# Design review of an antibody Fv against an Acinetobacter PIN domain-containing protein

Target sequence, possibly one domain of the protein: MIITIDANILVAFFDDNAFDKGFIQFCKVNNVQQVIIPAPAMSEFLSRDSAERFQFIQSKKRIASIVSFDEKAAYITAGMAEDYYKNKLEIPKQKVKVDLQILGIAIANKSNFILTRDNDFKSYIDHLKLRIGIKTISDLQIIDDLFE

Starting Fv: VH: QVQLQQSDAELVKPGASVKISCKASGYTFTDYNMHWAKQKPEQGLEWIGYINPKKGFTKYNEKFKGKATLTADKSSSTAYMQLNSLTSEDSAVYFCKRGTYIHWGQGTTLTVSS VL: DIQMTQSPASLSVSVGETVTITCRASENIYSELAWYQQKQGKSPQLLVYAATNLLDGVPSRFSGSGSGTQYSLKINSLQSEDFGSYYCQHLFDSPFTFGGGTRLEIK

Predicted starting complex, target first:
């Protein structure tokens, strides 16, 4: 299983050790072989509390790969964007651009799932009939507080 | 069984400092962030900040920067909140809370009186 | 910072009535919202997490709903033990702000 994670998931993991531990356990149970952090998602995450968040990202490089928006991802993103603008959703244009880049990276790297808290990703996947799944925090190991 | 035991109520004079403790038991102390909240009568709850006891970094609500200092002692599984330059506005019940949801300390009442 | 607007501030109601308490976030919090009940002199106790998930042991007359910026806690057929204060809190991104609270009082 290959999973791509976005910026709002990184924020959740940074703000609570229990979420981070829950994700590590999820990866063990589900035999996750690769975790992808798209460079645009990393850029968004580091835009705040950058010193501490940079240290956090460095600690994740043992289990996750930072993946750039390269030519392959750009080609896939362009195809999605062409189809999207034929019948666009009510999502701000600037947000759509970044979100489709994140999806393009995920698809180019054969991710089975994108892990996100952002419902717009479900909307894009359903609307464009993409062959990638979506998971949320509630799909992971439930917050450790709830298992005692 | 998870427990968060806070220090006893404090009565202090304006301008003083106080250090409230929260002793954790029943779990691995470094696995969860420790949060703090303030509750004044009829004013509800305010989030103060958290400490990551594993790495020692802190995050504060801007309103409490300079007022509150969060620390943790891994060897005693105890989190601390120091409140400085106390005024009557600091009179409240203060709670520690593990992680995001369930486990709260019993609260520590702080009274700042001249 | 994300502001949480909770309403009403207080309610005076009778046993058996149905009540709804609402929280509005100033921006999308992606259902990362908790509801707490607090009895006088006690710590808050979790009722609902992630906007809609009822904590085990909480009576089924409680339900959470909502998404985006709008969330509600509903109490069907209110019981005498349900009187107290209720708070929402978002847990999406720090600062993790609370709603202003709702005092639920017996009529």
């Amino acid at each position: 299983m290959i999973i791509t994670i976005d910026a709002n998931i990184l924020v959740a993991f940074f703000d609570d050790n229990a979420f981070d531990k829950g994700f590590i356990q999820f990866c063990k149970v589900n035999n996750v072989q690769q975790v992808i952090i798209p460079a645009p998602a990393m850029s968004e995450f580091l835009s705040r509390d950058s010193a501490e968040r940079f240290q956090f990202i460095q600690s994740k490089k043992r289990i996750a790969s930072i993946v750039s928006f390269d030519e392959k991802a750009a080609y896939i993103t362009a195809g999605m964007a062409e189809d999207y603008y034929k019948n666009k959703l009510e999502i701000p244009k600037q947000k759509v651009k970044v979100d489709l880049q994140i999806l393009g990276i995920a698809i180019a790297n054969k991710s089975n799932f994108i892990l996100t808290r952002d419902n717009d990703f479900k909307s894009y996947i359903d609307h464009l009939k993409l062959r990638i799944g979506i998971k949320t925090i509630s799909d992971l190991q439930i917050i450790d507080d709830l298992f005692e | 069984q998870v427990q968060l035991q806070q220090s006893d109520a404090e009565l202090v004079k304006p301008g003083a400092s106080v250090k409230i403790s929260c002793k954790a038991s029943g779990y691995t102390f470094t696995d969860y962030n420790m949060h703090w909240a303030k509750q004044k009568p009829e004013q509800g709850l305010e989030w103060i900040g958290y400490i990551n006891p594993k790495k020692g970094f802190t995050k504060y609500n801007e309103k409490f920067k300079g007022k509150a200092t969060l620390t943790a002692d891994k060897s005693s599984s105890t989190a601390y909140m120091q409140l400085n330059s106390l005024t009557s506005e600091d009179s409240a019940v203060y709670f520690c809370k593990r992680g995001t949801y369930i486990h709260w300390g019993q609260g520590t009442t702080l009274t700042v009186s001249s | 910072d994300i502001q949480m607007t909770q309403s009403p501030a207080s309610l005076s109601v009778s046993v058996g009535e149905t009540v709804t308490i609402t929280c509005r976030a100033s921006e999308n919090i992606y259902s990362e919202l908790a509801w707490y009940q607090q009895k006088q002199g006690k710590s808050p106790q979790l009722l609902v997490y992630a906007a809609t998930n009822l904590l085990d042991g909480v009576p089924s007359r409680f339900s959470g709903s909502g998404s985006g910026t709008q969330y509600s806690l509903k109490i069907n057929s209110l019981q005498s033990e349900d009187f107290g204060s209720y708070y929402c809190q978002h847990l999406f991104d720090s600062p993790f702000t609370f709603g202003g609270g709702t005092r639920l009082e017996i009529k």

## The site

The Fv sat across a largely helical surface of the target. Its heavy chain covered the target's Phe14 to Lys21 stretch and an acidic tail containing Asp145, Leu146 and Glu148. Its light chain gathered around target Arg117 and reached Arg48, and both chains met target Asp15.

Binder residues are labelled heavy or light throughout, and unlabelled residues belong to the target. Numbering runs sequentially along each chain and follows no antibody scheme. All structures and outcomes were computed predictions, untested by experiment.

## The rim around Lys21 and Phe147

The predicted effect of heavy Lys54Asp on binding, judged against the starting design, was an improvement. The lysine, in CDR-H2, had made no consistent contact, whereas the aspartate lightly brushed Asn17 and Lys21. Heavy Asp31 gained a backbone-to-backbone hydrogen bond with Ala18, while heavy Asn33 and heavy Asn52 lost their hydrogen bonds to Asn17. A negative charge probably suited the neighbourhood of Lys21 better than another positive one. The change was carried forward.

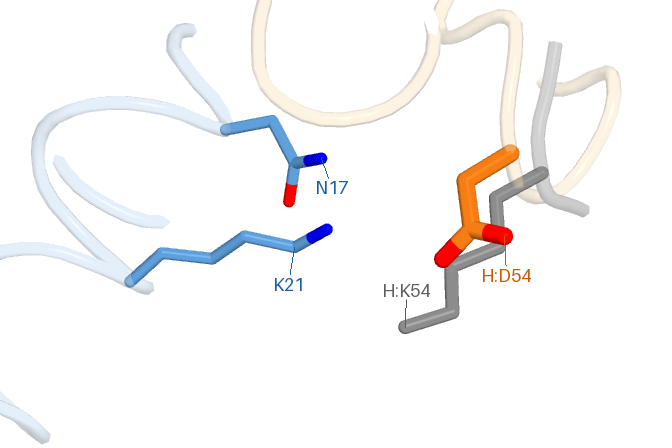
Heavy Lys54Asp beside Asn17 and Lys21, with the old side chain gray, the new one orange and target residues blue, as in all the close-ups. Each close-up shows one of several predicted models, with close polar atoms joined by dashes; the text goes by what most predictions agree on, which may be fewer bonds.

With light Leu55Ile introduced in CDR-L2, the computed verdict was essentially no change from the best design so far. The leucine had no regular partner, and the isoleucine rested against Phe147, but heavy Ile102 lost its contact with Leu146. One hydrophobic contact with the tail seemed to have been traded for another, and the leucine stayed.

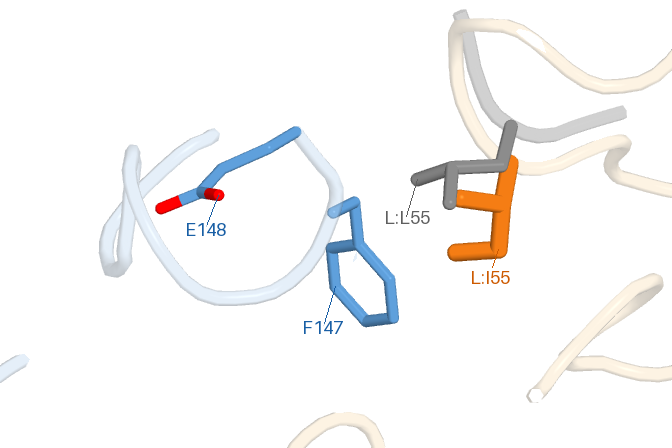
Light Leu55Ile with target Phe147 and Glu148.

## The Asp15 to Lys21 stretch and the Arg117 patch

Once heavy Asn52Asp and light Tyr30Arg were in the sequence, predicted affinity was lower. The new CDR-H2 aspartate hydrogen-bonded to Asn17, which the asparagine had simply lain against. In CDR-L1, the tyrosine had covered Arg117 and Asp118, while the arginine lay against Arg117 and Asn119, hydrogen-bonding to Asn119 and, through its backbone, to Ser138.

The Fv also shifted. Heavy Arg98 gained a salt bridge with Glu148, but hydrogen bonds from heavy Thr30 to Asn17 and from heavy Tyr50 to the Phe14 backbone disappeared, as did the contact of light Phe92 with Asn8. A positive charge beside Arg117 may have contributed, though the changes were not separated. Neither was kept.

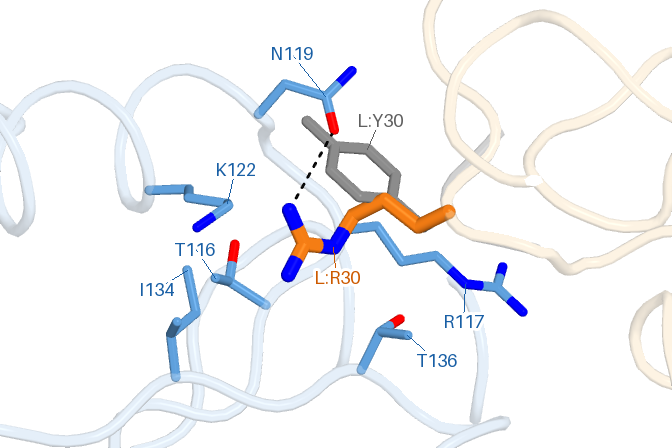
Light Tyr30Arg near target Thr116, Arg117 and Asn119, with the old binder laid onto the new pose.

The modelled effect of heavy Asp31Lys with light Leu91Tyr was a large reduction in binding, and the Fv could not be placed reliably. Heavy Asp31, in CDR-H1, had formed a salt bridge with Lys21 alongside its backbone bond to Ala18, so a lysine would have replaced attraction with repulsion. Light Leu91, in CDR-L3, had only grazed Arg117, and a bulkier ring may have fitted poorly. Either change could have been responsible, and both were dropped.

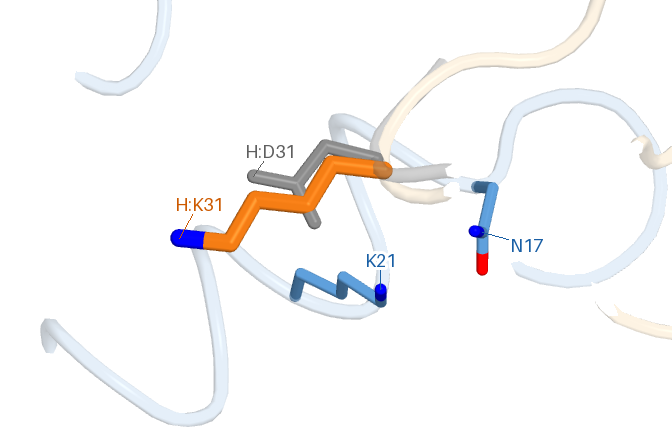
Heavy Asp31Lys with target Asn17 and Lys21, laid onto the earlier design's pose.

When light Phe96Asp was introduced, the predicted verdict was impairment. This CDR-L3 phenylalanine had rested against Asp15, and the variant found no dependable binding position. The likely cause was the loss of the ring's packing surface, together with a new carboxylate facing an acidic residue. The phenylalanine was retained.

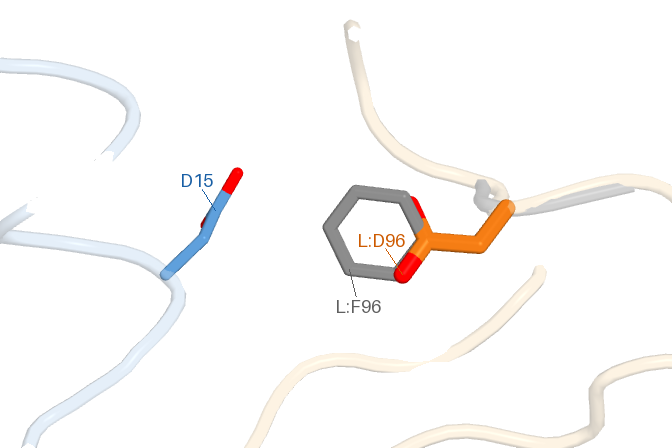
Light Phe96Asp with target Asp15, laid onto the earlier design's pose.

With heavy Tyr32Lys and light Tyr30Gln in place, expected affinity was lower. The heavy tyrosine had lain on Ala18 and the light one on Arg117 and Asp118. Flexible polar side chains may have replaced those flat surfaces poorly, but the complex was too uncertain to show new contacts or single out either change. The pair was set aside.

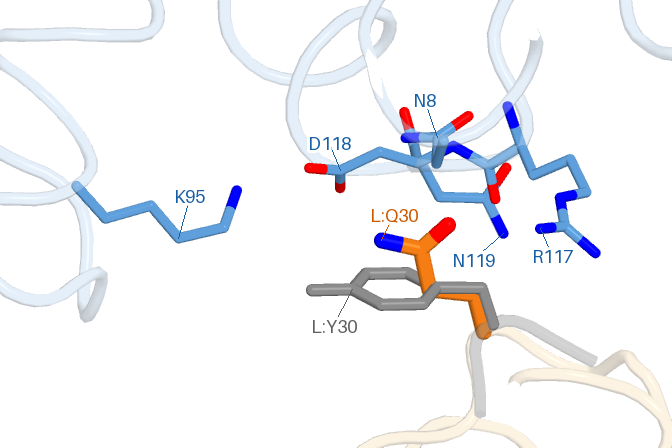
Light Tyr30Gln near target Arg117, Asp118 and Asn119, laid onto the earlier design's pose.

The computed effect of heavy Thr30Ile, judged against the best design so far, was neutral. This CDR-H1 position had bonded to Asn17 and Lys21 through its backbone, and the isoleucine kept the Asn17 bond. Elsewhere, heavy Asn52 gained a hydrogen bond to Asn17 and heavy Thr100 gained bonds to Asp16, while heavy Ile102 came away from Leu146. A position working through its backbone plausibly depended little on its side chain. The threonine stayed.

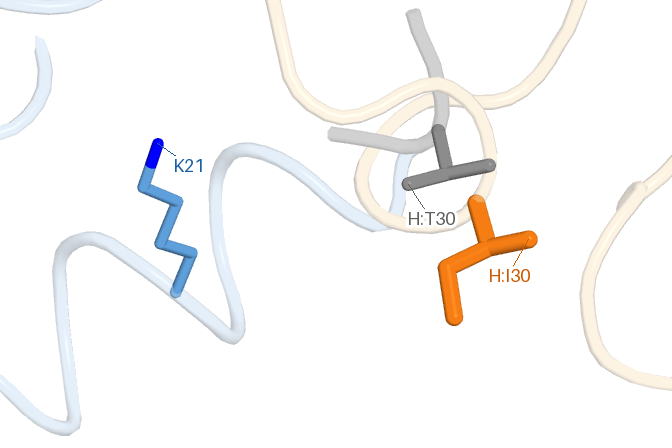
Heavy Thr30Ile with target Lys21.

## The Arg48 and Asp49 loop

For heavy Lys59Asp with light Asp93Tyr, the predicted verdict was severe impairment. Heavy Lys59, in CDR-H2, had paired with Asp49 while sitting near the like-charged Arg48. Light Asp93, in CDR-L3, had paired with Arg48 and touched Val11, despite lying close to Asp15. The changes removed the complementary charges on both sides of this arrangement, and no credible complex emerged. Neither was kept.

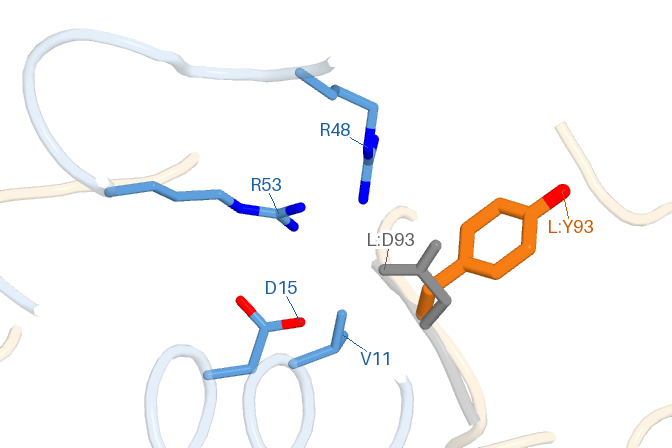
Light Asp93Tyr with target Val11, Asp15, Arg48 and Arg53, laid onto the earlier design's pose.

Once light Asp93Tyr alone was in the sequence, modelled affinity was again far lower, with no trustworthy placement. This change was therefore damaging by itself, which left the effect of heavy Lys59Asp unknown. Tyrosine could not replace the salt bridge to Arg48, and its ring may have crowded the site. The aspartate remained.

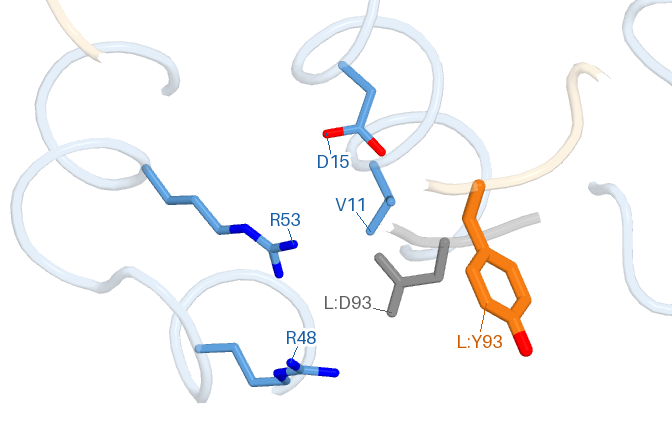
Light Asp93Tyr among target Val11, Asp15, Arg48 and Arg53.

## CDR-H3 and the surrounding loops

The predicted effect of heavy Arg98Tyr on binding was a reduction. The arginine had only skimmed Asp145 in the best design so far, and the variant could not be positioned with confidence, so direct contacts explained little. In the starting design, however, it had formed salt bridges with Asp145 and Glu148, suggesting that its charge suited the acidic tail. The arginine was retained.

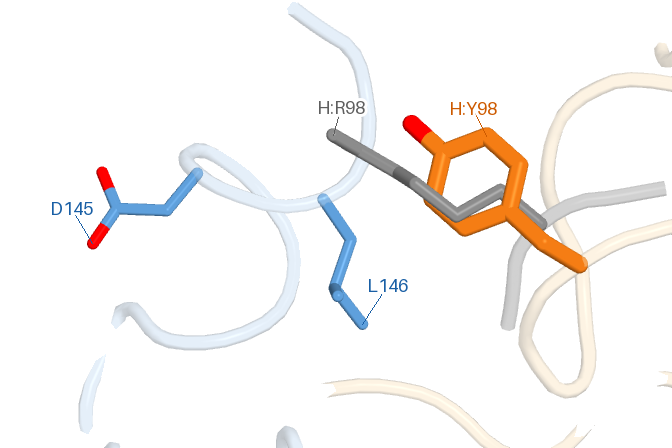
Heavy Arg98Tyr with target Asp145 and Leu146.

When heavy Thr100Lys and light Phe92Asp were introduced, the computed verdict was improvement. The CDR-H3 threonine had scarcely reached Asp16 and Leu146, whereas the longer lysine lay against Asp16, although it also approached the like-charged Arg117. In CDR-L3, the aspartate gave up the phenylalanine's packing against Asn8 and Arg117, kept the backbone hydrogen bond to Arg117 and added a salt bridge to it.

Along the tail, heavy Arg98 paired with Glu148, and heavy Tyr101 gained packing and a backbone hydrogen bond with Asp145. Each new side chain faced an opposite charge, which probably helped, though their shares were unknown. Both were carried forward.

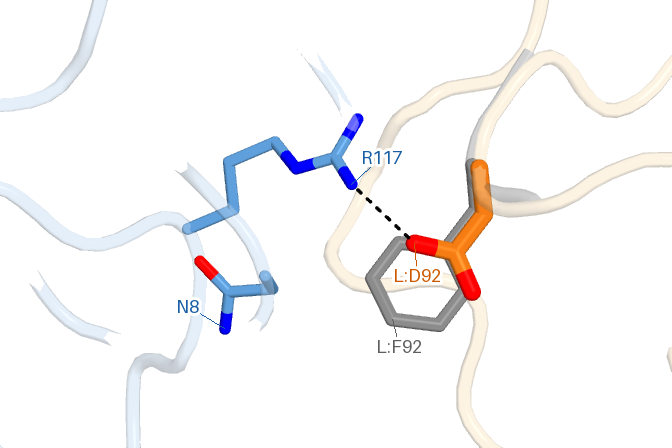
Light Phe92Asp with target Asn8 and Arg117.

With heavy Thr30Asn and light Leu55Ile added to that design, predicted affinity was about unchanged. The asparagine made the same backbone bond to Asn17 as the threonine, and the isoleucine, like the leucine, just brushed Leu146. Neither side chain appeared to carry much of the interface, and neither change was adopted.

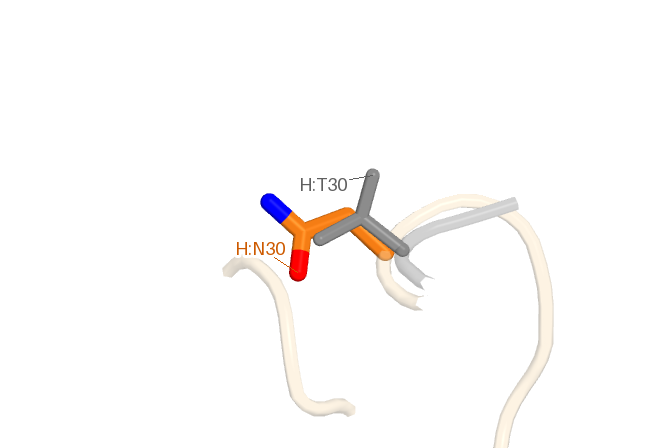
Heavy Thr30Asn, with no target residue close enough to be drawn.

The modelled effect of heavy Ile102Leu with light Tyr30Gly was weaker binding. The CDR-H3 leucine preserved the packing and backbone bond with Asp145 but lost Leu146. The glycine hardly met Arg117, where the tyrosine had covered both it and Asp118. Light Asp93 also exchanged its salt bridge with Arg53 for one with Arg117. Lost packing at either changed position could have explained the decline, and both changes were dropped.

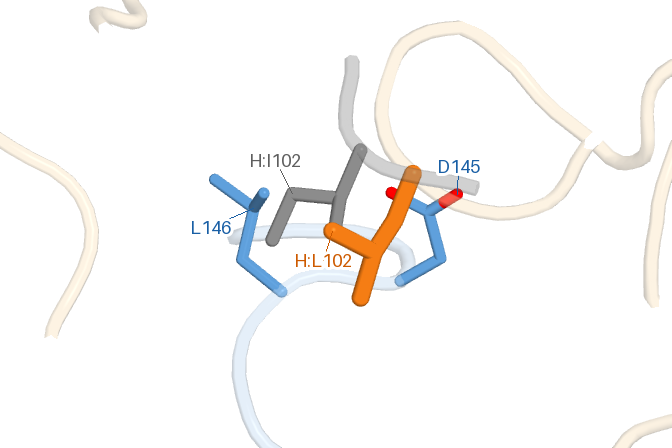
Heavy Ile102Leu with target Asp145 and Leu146.

## The acidic surface from Asp15 to the tail

For heavy Asp54Asn with light Phe96Trp, the predicted verdict was a large impairment. Heavy Asp54 had by then formed a salt bridge with Lys21, while the neutral asparagine held no lasting contact. The tryptophan still lay against Asp15, as the phenylalanine had. Heavy Lys59 left the vicinity of Arg48 and paired with Asp15, and heavy Asp31 lost its backbone bond with Ala18. The missing charge, the larger ring or both may have unsettled this region. Neither change was kept.

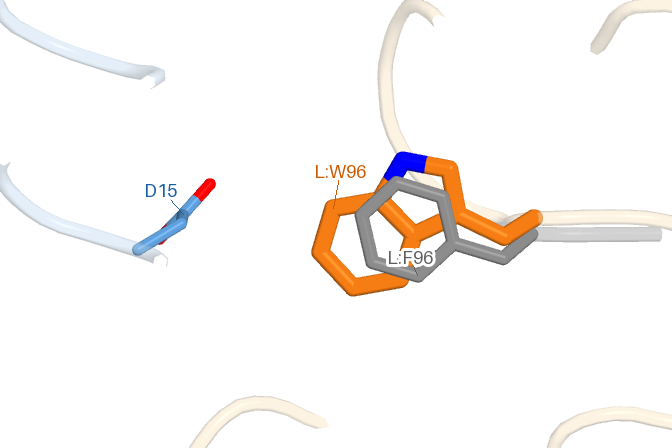
Light Phe96Trp with target Asp15, the old binder laid onto the new pose.

Once heavy Ile102Ala and light Asp93Ser were in the sequence, expected affinity was far lower. The alanine lost the isoleucine's hold on Asp145 and only grazed Leu146. The serine made faint contact with Val11, Asp15 and Arg48, without the aspartate's salt bridges to Arg48 and Arg53. Heavy Arg98 also let go of Glu148, and heavy Tyr101 of Asp145. The smaller side chains apparently loosened separate parts of the interface at once, and both were discarded.

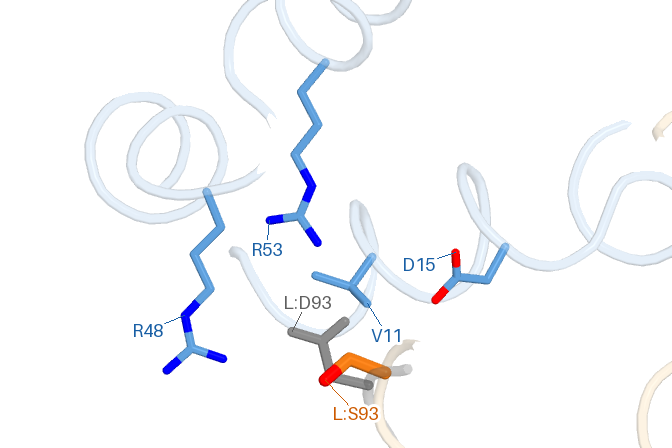
Light Asp93Ser among target Val11, Asp15, Arg48 and Arg53.

The computed effect of heavy Tyr50Ile with heavy Ile102Glu was a steep reduction in binding, leaving no reliable bound structure. Heavy Tyr50, in CDR-H2, had both packed against and hydrogen-bonded to Asp15, and isoleucine had no hydroxyl to offer. The glutamate would have put a negative charge where heavy Ile102 had lain against Asp145 and Leu146. Both were plausible liabilities, and the pair was rejected.

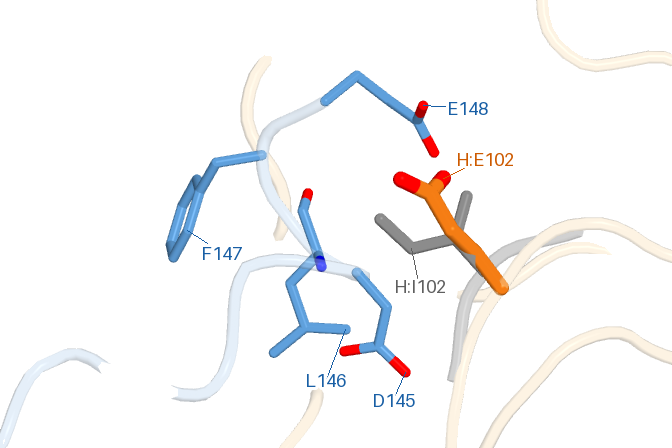
Heavy Ile102Glu with target Asp145, Leu146, Phe147 and Glu148.

When heavy Gly99Glu and light Tyr30Asp were introduced, the predicted verdict was improvement. The CDR-H3 glycine had merely skimmed Asp145. The glutamate lay along Asp16, Asn17 and Ala18 and hydrogen-bonded to the backbones of Asn17 and Ala18. Backbone amides make good partners for a carboxylate, which may have outweighed repulsion from Asp16.

The light-chain aspartate kept the tyrosine's contact with Arg117, now with a complementary charge, although it sat near the like-charged Asp118. New backbone hydrogen bonds also linked heavy Asp31 to Asn17 and heavy Lys100 to Asp145. Neither change could be credited alone, and both were kept.

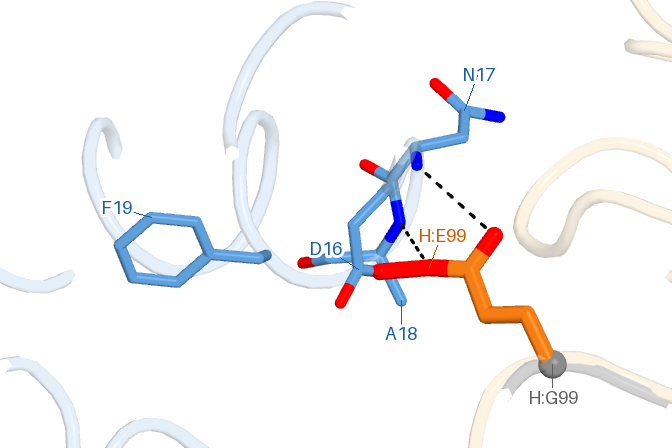
Heavy Gly99Glu with target Asp16, Asn17, Ala18 and Phe19.

## The whole interface

The best design overall combined heavy Lys54Asp, heavy Gly99Glu, heavy Thr100Lys, light Tyr30Asp and light Phe92Asp. It was predicted to bind far better than the starting design, with moderate confidence in its modelled interface.

Final Fv: VH: QVQLQQSDAELVKPGASVKISCKASGYTFTDYNMHWAKQKPEQGLEWIGYINPDKGFTKYNEKFKGKATLTADKSSSTAYMQLNSLTSEDSAVYFCKREKYIHWGQGTTLTVSS VL: DIQMTQSPASLSVSVGETVTITCRASENIDSELAWYQQKQGKSPQLLVYAATNLLDGVPSRFSGSGSGTQYSLKINSLQSEDFGSYYCQHLDDSPFTFGGGTRLEIK

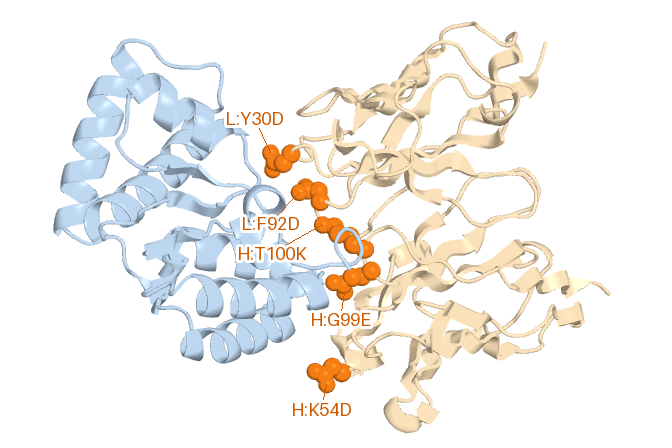
The whole final complex, with the target pale blue, the binder pale orange and side chains that differ from the start as orange spheres.

The predictions favored acidic side chains facing the target's basic residues: heavy Asp31 and heavy Asp54 at Lys21, light Asp93 at Arg48 and Arg53, and light Asp30, light Glu32 and light Asp92 around Arg117. Of these, heavy Asp54 and light Asp93 had the support of single changes. At the tail, they favored positive heavy Arg98 near Glu148 and hydrophobic heavy Ile102 against Asp145 and Leu146. Asp15 was best served by the rings of light Phe96 and heavy Tyr50, while the adjoining stretch accepted heavy Glu99 against its backbone and heavy Lys100 in a salt bridge with Asp16.

The predictions argued against an acid at light 96 and against tyrosine at light 93 or heavy 98. On the weaker evidence of paired changes, they also discouraged positive charge at heavy 31 or light 30, and shrinking or charging heavy 102. The changes tried at heavy 30 and light 55 made little difference. Added charge was favored where it had a specific partner, either an opposite charge or exposed backbone, and where the packing on Asp15 and Leu146 stayed intact.